# Reading a minibinder's interface with an M23 peptidase domain protein

A tyrosine in one of the target's helices lies against side chains from two strands of a 92-residue minibinder. The target is a peptidase M23 domain-containing protein from Bacillales. All structures and binding outcomes here are computed rather than measured.

Target sequence: MRKVSTMMAGTMVLAVLLSACGGEKTMNQRPESSTASTQNAAQTKPDASPETGASGQQDIQPEDLAQALLSGNYSGIYKRFSPEFKQQISEAEVAEMGSDFIQGVTAFNPSTVMQLNGSEQRVWTSGAGDKGIIAVFDDSGTILGLSITGLSTYPDSDNALTKTAMALPFQGEWLVFWGGSNVLNNYHYEYASQRYAYDFVQAVNGFSYEGDPLRNESYHAYGQKITAPADGVVTEVVNDIPDNTPVGVMNEKEPAGNVVVIDHGGEYSFLAHLKQGSVTVKKGDAVKAGDVIGKAGNSGNSSEPHLHYQVSDGADLFTSRSLNIRWKDNLHPLKGQTVALKPHIQP

Starting binder: MLDLIIHLLLRRKDEDGELKIIRPQLMVFRNNPYPIVEEIYPIPSEDSGKIAKELKELVKKYIDDEEKLKEEIKKLFEEKGYEVYVDIGPGI

Predicted complex (target, then binder):
Amino acid sequence: MRKVSTMMAGTMVLAVLLSACGGEKTMNQRPESSTASTQNAAQTKPDASPETGASGQQDIQPEDLAQALLSGNYSGIYKRFSPEFKQQISEAEVAEMGSDFIQGVTAFNPSTVMQLNGSEQRVWTSGAGDKGIIAVFDDSGTILGLSITGLSTYPDSDNALTKTAMALPFQGEWLVFWGGSNVLNNYHYEYASQRYAYDFVQAVNGFSYEGDPLRNESYHAYGQKITAPADGVVTEVVNDIPDNTPVGVMNEKEPAGNVVVIDHGGEYSFLAHLKQGSVTVKKGDAVKAGDVIGKAGNSGNSSEPHLHYQVSDGADLFTSRSLNIRWKDNLHPLKGQTVALKPHIQP
Amino acid sequence: MLDLIIHLLLRRKDEDGELKIIRPQLMVFRNNPYPIVEEIYPIPSEDSGKIAKELKELVKKYIDDEEKLKEEIKKLFEEKGYEVYVDIGPGI
């Protein structure tokens, strides 16, 4: 009889964002040692695959992972696991969990691809949108991490866009680090007060930073001008919270950090984690779309320099509900996309 | 359902004296209605998979006591020679 699990803390799922710092050094520290470890592990032959004696199964490429899972090619998937990942889970365990996960699924569709800081994250969703896959790859297509999960959906709130059309709150090109209507593209989606929030960073040559990853100044987003996304009235300013040092240390006591709140007529923009002392507006000021209001920073509950942007139905970040954003110019920002204000082009 | 996010800053000198730094972010899902394939991240050392298993056991044991969980995670990595910062909770 199959065991129906009621485990309280059944399985921890680790999503390593090789955010910004240190990860490249740690990923590259022992290339030759990894090879030697793999050779020793290969001495025991596992039970024969149900495939014939041909060992010529093509290596699974990152874009093929979800289809390989759906087709039951667990040996091909496991072959692509890093040695470290194999230490935690056997091929048989992957097959058992994978076969249960795919029940009732006829297709997985690609959702997002994000290349940043030396790794690639890919997300797939099932045709019904109720199951998701996220995988992390190195530059050779090795699977560094894999998570499979059910996806919560909130279709009524997903379709209730803001009445106010919002411009991107910055100039230049920015990368959507978190954004979208599922937890794998946007961890905020799990929290009603943040559900439709965006985390934006800047990337140059595929990295969010250059130089020392523990310094705020190394991050491309740090100090970049932030602008009002629409006309409105400033209802709150916090401007005196120090930016976190070193990068990676957070301030739980001031979760938003430095923040500007703008009332657009009952819909409130929150521009959070701003650089200490950078806010250029005060409570009561009228602003127009595009007005500079401050600079991106690393204050509050922020692990690295970025912009947190959301729209809510009230002025209290933690008790108001997040609203799904109607973007100007038919923009639909999504994790892994580079976005910019569209230039006005004269015919 | 996402229960909590664990942010780590881990620093250690390697055998050549070079400072190695990583910043893992661990997303913890409890009550997933589907069996999951566990996702494991490289932690910088030859025993990273064993350390990841120990970390998972700590999270399972202390998921409802965040201050105790912080203490045990810090102890785990300090015993492995890391300088450790731990924070638990959603970012904004």

That tyrosine is target Y187, met by binder I5 and M27. Each step makes several replacements in the current lead, the best binder so far, so explanations for individual residues are inferences.

## The edge by target V247 and M250

Step 1 combines R23->Q, E39->R and Y85->L. Loop residue R23 contacts target V247 and S303 and forms a salt bridge with E304, loop residue E39 grazes the target, and strand residue Y85 lies against target G248 and V249. The variant is predicted to be a far worse binder than the current lead. Q23 loses the salt bridge, R39 reaches target L144, and L85 gives up its packing and a hydrogen bond to target M250. Leucine may be too small to replace the ring.

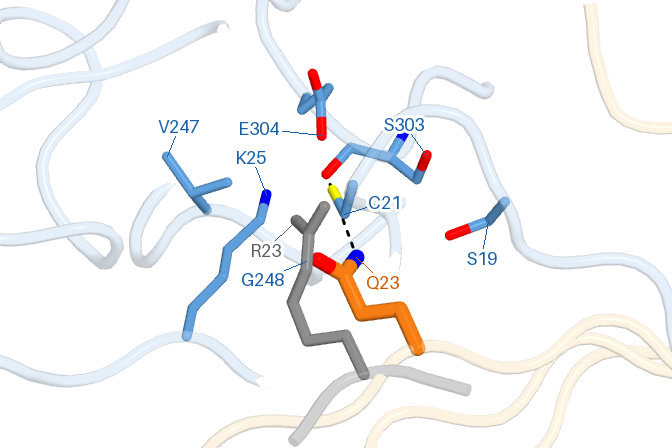
R23->Q near target C21, S303 and E304, with the old side chain gray, the new one orange and target residues blue. Only one of the repeated predictions is pictured each time, with dashes for its possible hydrogen bonds; the text goes by what most predictions agree on, which may be fewer bonds.

Step 2 makes H7->S and N31->I. H7, in the first strand, rests on target M250, while loop residue N31 brushes target M8. The binder is now modelled to bind far less readily. It cannot be placed reliably on the target, so no contacts explain the result.

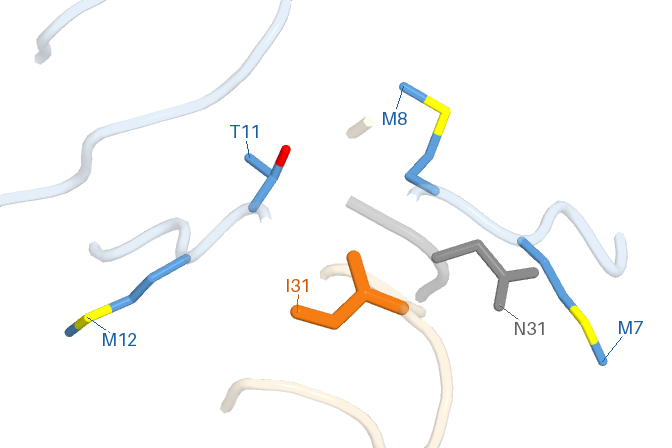
N31->I beside target M7, M8, T11 and M12.

## The aromatic patches at target Y187, Y191 and F101

Step 3 brings I5->P, K56->Q and P90->I. Strand residue I5 touches target Y187, helix residue K56 target M12, and loop residue P90 target Y191. What follows is a large predicted impairment. No dependable pose emerges, though proline, lacking a backbone NH, may disrupt the strand.

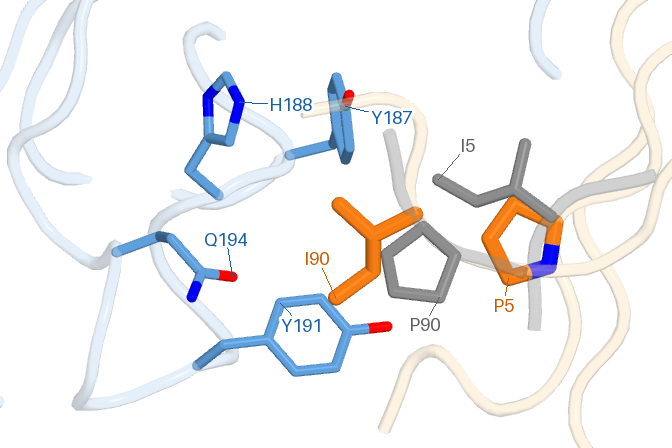
P90->I and I5->P near target Y187 and Y191.

Step 4 pairs the loop replacements L2->E and Y34->H. L2 lies against target E190 and Y191, and Y34 against target F101. The binder is expected to bind less tightly. In a shifted pose, E2 keeps only Y191, H34 scarcely reaches F101, and binder D3 approaches target E190. Charge repulsion and lost aromatic packing are both plausible causes.

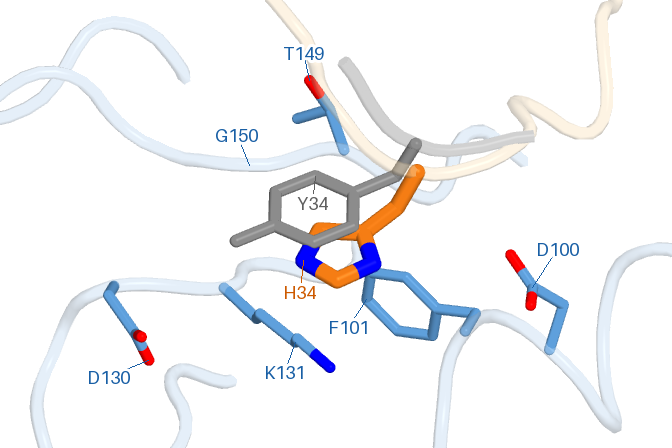
Y34->H near target D100, F101 and K131.

Step 5 tries Y34->Q and P90->H, where the old residues meet target F101 and Y191, respectively. The variant is computed to be a far worse binder. The pose moves, Q34 holds no lasting contact, and H90 only skims Y191. Loosening two aromatic contacts together probably hurts.

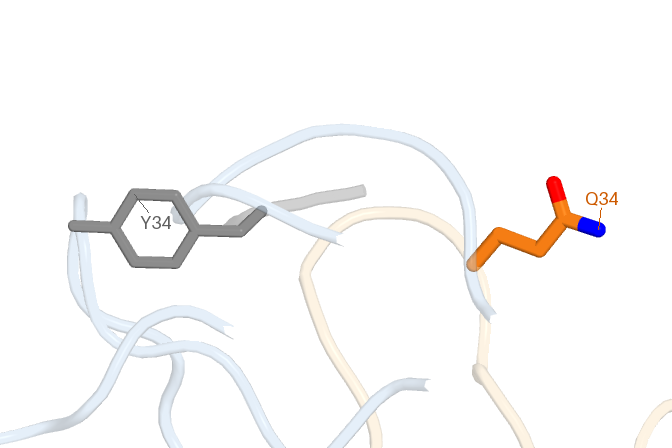
Y34->Q, with the old binder laid onto the new pose.

## The loops facing target S147 and V247

Step 6 introduces P35->N, I43->V and D87->S. Loop residue P35 touches target M97, loop residue I43 has no stable partner, and strand residue D87 sits against target M250 and E252. The binder is now predicted to bind more readily and becomes the current lead, carrying all three replacements forward. In the new pose, N35 meets target M12 and hydrogen-bonds to S147, V43 remains unengaged, and S87 keeps target M250. Binder M27 also gains target W178. The new hydrogen bond and the removal of an acid beside E252 may both help.

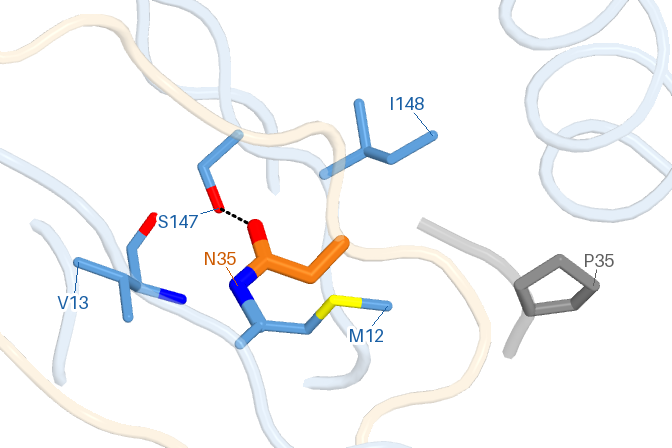
P35->N near target M12 and S147, with the old binder laid onto the new pose.

Step 7 makes I22->L in the second strand and R23->I just beyond it. I22 makes only glancing contacts, while R23 now hydrogen-bonds to target L18, S19 and S303 and pairs with E304. The modelled result is enhanced binding, and both replacements join the current lead. With another shift, L22 meets target V13, I23 covers target V247 and G248, and binder Y34 hydrogen-bonds to target D100. Nonpolar packing apparently can outweigh the lost salt bridge, a compensation Q23 did not find at V247.

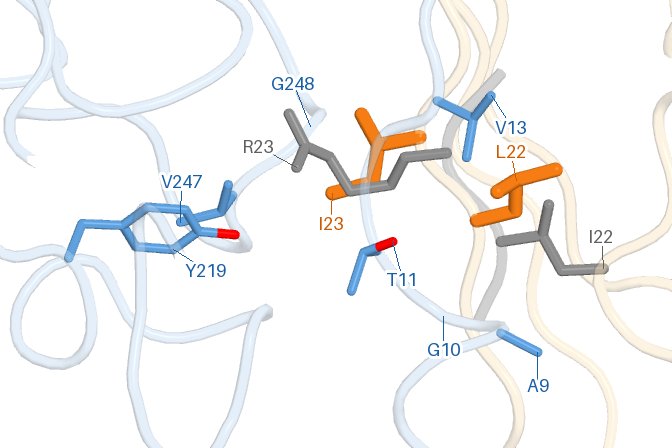
R23->I and I22->L near target V13, V247 and G248.

## The target's N-terminal stretch and neighbouring helices

Step 8 combines L26->A and V37->T. L26, in the third strand, contacts target A15, and loop residue V37 contacts target Q88. The binder is expected to bind far less tightly. A26 hardly reaches A15, T37 disengages, and the pose shifts. Reduced hydrophobic surface is a likely reason.

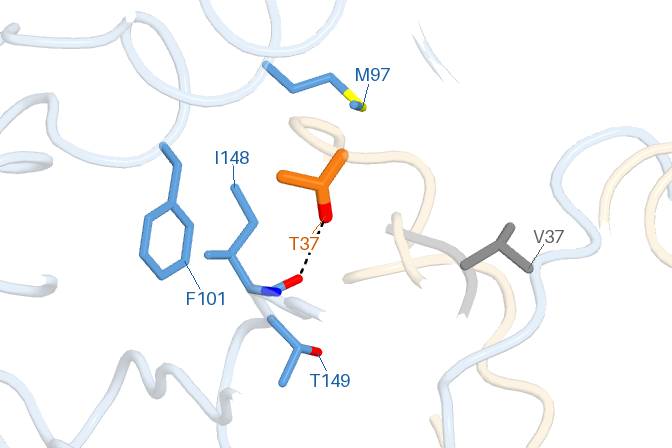
V37->T with target M97, F101 and I148, the old binder laid onto the new pose.

Step 9 pairs L9->I with E38->F. Strand residue L9 touches target L214 and G248, while loop residue E38 lies along target A15 and L17 and hydrogen-bonds to the V16 backbone. The variant is predicted to be a far worse binder. I9 retains its partners, but F38 moves to a backbone hydrogen bond with target Q88, binder I23 loses its packing, and binder M27 leaves target Y187. The bulky ring may displace the binder.

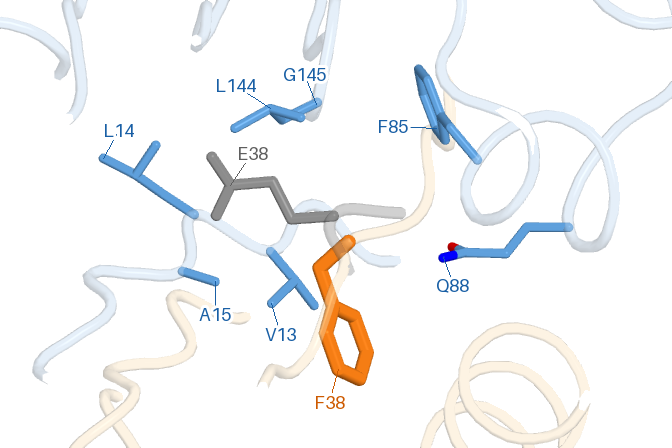
E38->F near target A15, F85 and Q88.

Step 10 tries L26->Y and Y34->M. L26 touches target A15, and Y34 sits among target D100, F101 and I148. The binder is now computed to bind less readily. Y26 spreads across target V13 to A15, whereas M34 loses the D100 hydrogen bond and most of its packing. That loss seems to exceed the gain.

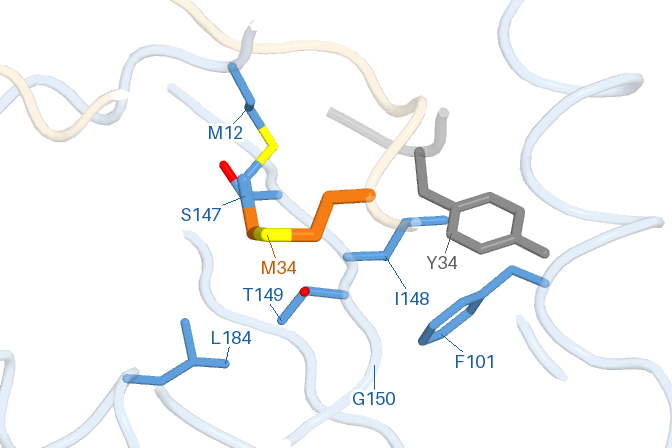
Y34->M near target F101, I148 and T149.

Step 11 brings N35->T and E38->D. N35 hydrogen-bonds to target L18 and S147, and E38 engages target A15 to L17. Essentially no net effect on binding is predicted, and the current lead stays. Both new residues make only faint contacts in a shifted pose, suggesting that the old hydrogen bonds are dispensable.

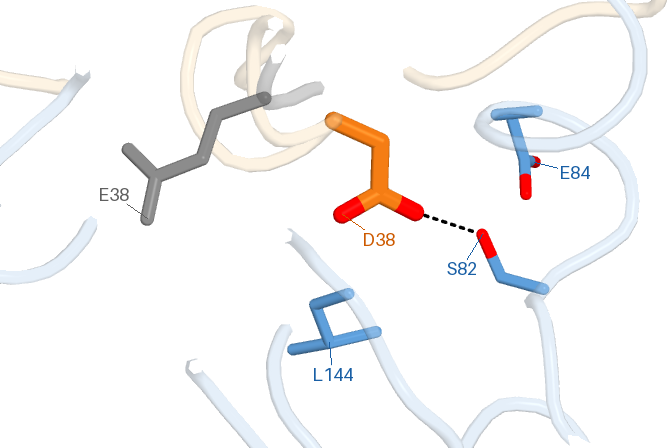
E38->D near target S82, E84 and L144, with the old binder laid onto the new pose.

Step 12 changes one loop with R30->M, P33->D and Y34->R. R30 and P33 merely brush the target, while Y34 holds target D100, F101 and I148. The binder is expected to bind far less tightly. The pose moves and none of the new residues finds a stable partner, again hinting that the tyrosine matters.

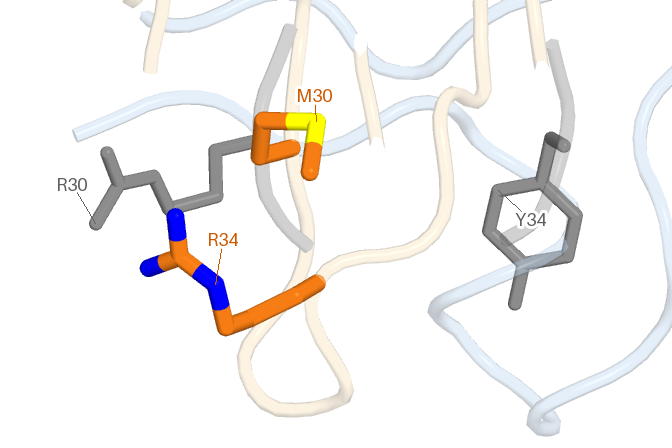
Y34->R and R30->M, with the old binder laid onto the new pose.

Step 13 makes Q25->L and K60->M. Strand residue Q25 touches target L14 and pairs its backbone with A15, and helix residue K60 meets target C21. The variant is modelled to be about as good a binder as the current lead, which is retained. L25 keeps backbone pairing and reaches target Y187, while M60 finds target T11. These gains may offset hydrogen bonds lost elsewhere.

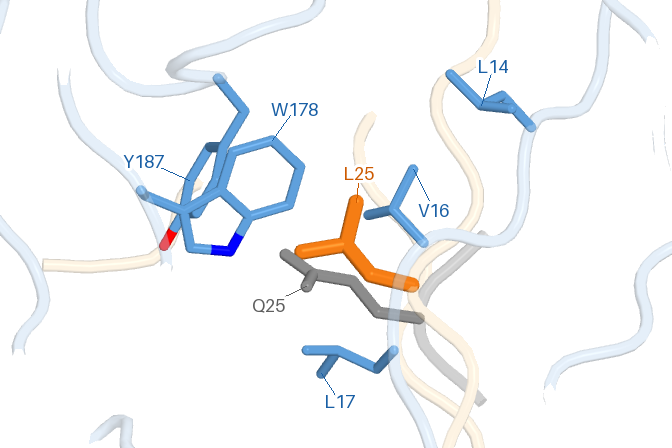
Q25->L near target L14, V16 and Y187.

Step 14 combines K20->E, P24->K and K60->E. Strand residue K20 and loop residue P24 graze target M7 and V13, respectively, and K60 rests on target C21. The binder is now predicted to bind less readily. K24 meets target L17, but neither glutamate engages, and binder L9 leaves target L214. The shifted pose may be responsible.

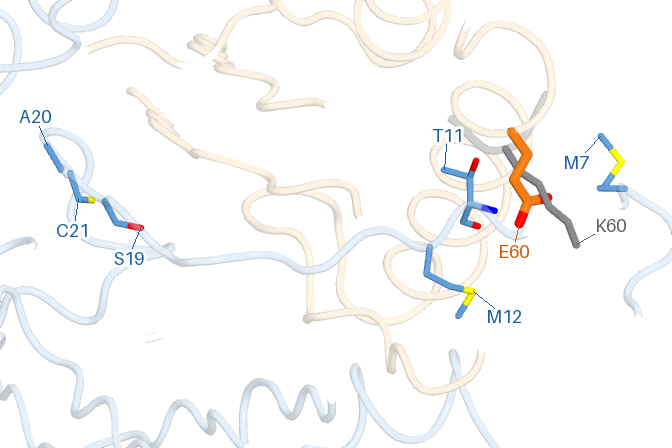
K60->E near target T11, M12 and C21.

Step 15 pairs L2->S with E39->Q. L2 contacts target V183, E190 and Y191, while E39 hydrogen-bonds to target S82 and L144, touches F85 and lies near acidic E84. What follows is a large computed impairment of binding. Q39 makes new contacts, including target Q88, but S2 keeps only Y191, and binder D3 again approaches target E190. Losing the leucine's packing plausibly outweighs any relief of repulsion at E84.

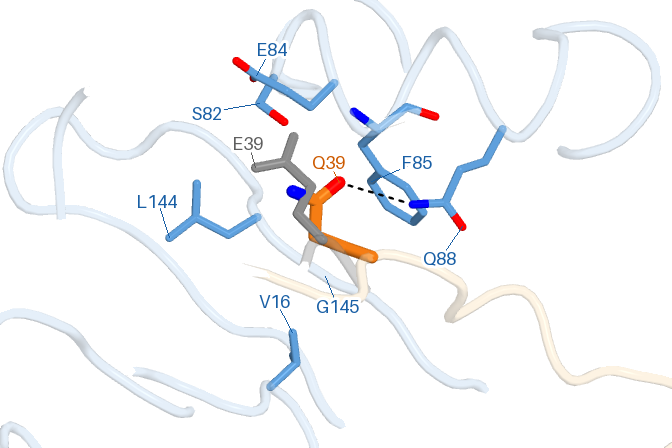
E39->Q near target E84, F85, Q88 and L144.

## The whole interface

The best design comes from step 7 and carries I22->L, R23->I, P35->N, I43->V and D87->S. It is predicted to bind far better than the start, with a confidently modelled interface.

Final binder: MLDLIIHLLLRRKDEDGELKILIPQLMVFRNNPYNIVEEIYPVPSEDSGKIAKELKELVKKYIDDEEKLKEEIKKLFEEKGYEVYVSIGPGI

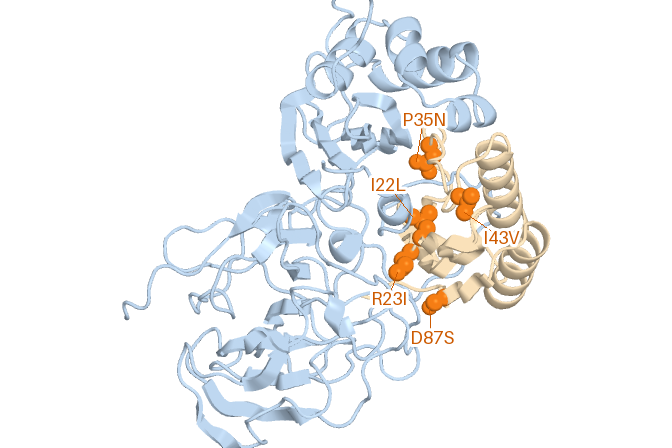
The final complex, with the target pale blue, the binder pale orange and side chains that differ from the start as orange spheres.

The predictions favor tyrosine at binder position 34, offering a ring to target F101 and a hydrogen bond to D100. Every variant lacking it fares worse, although it is never replaced alone. They also favor leucine at binder position 2 beside target Y191, aliphatic residues at 22 and 23 against target V13 and V247, and a neutral polar residue at 87 beside target E252.

On less direct evidence, they favor keeping binder I5 and M27 against target Y187, binder H7 and Y85 by target M250, and hydrophobic residues at binder positions 26 and 37. Binder positions 25, 35, 38 and 60 tolerate some change. The predictions argue against proline in the first strand, a bulky ring at 38, and acidic side chains near target E190 or E252.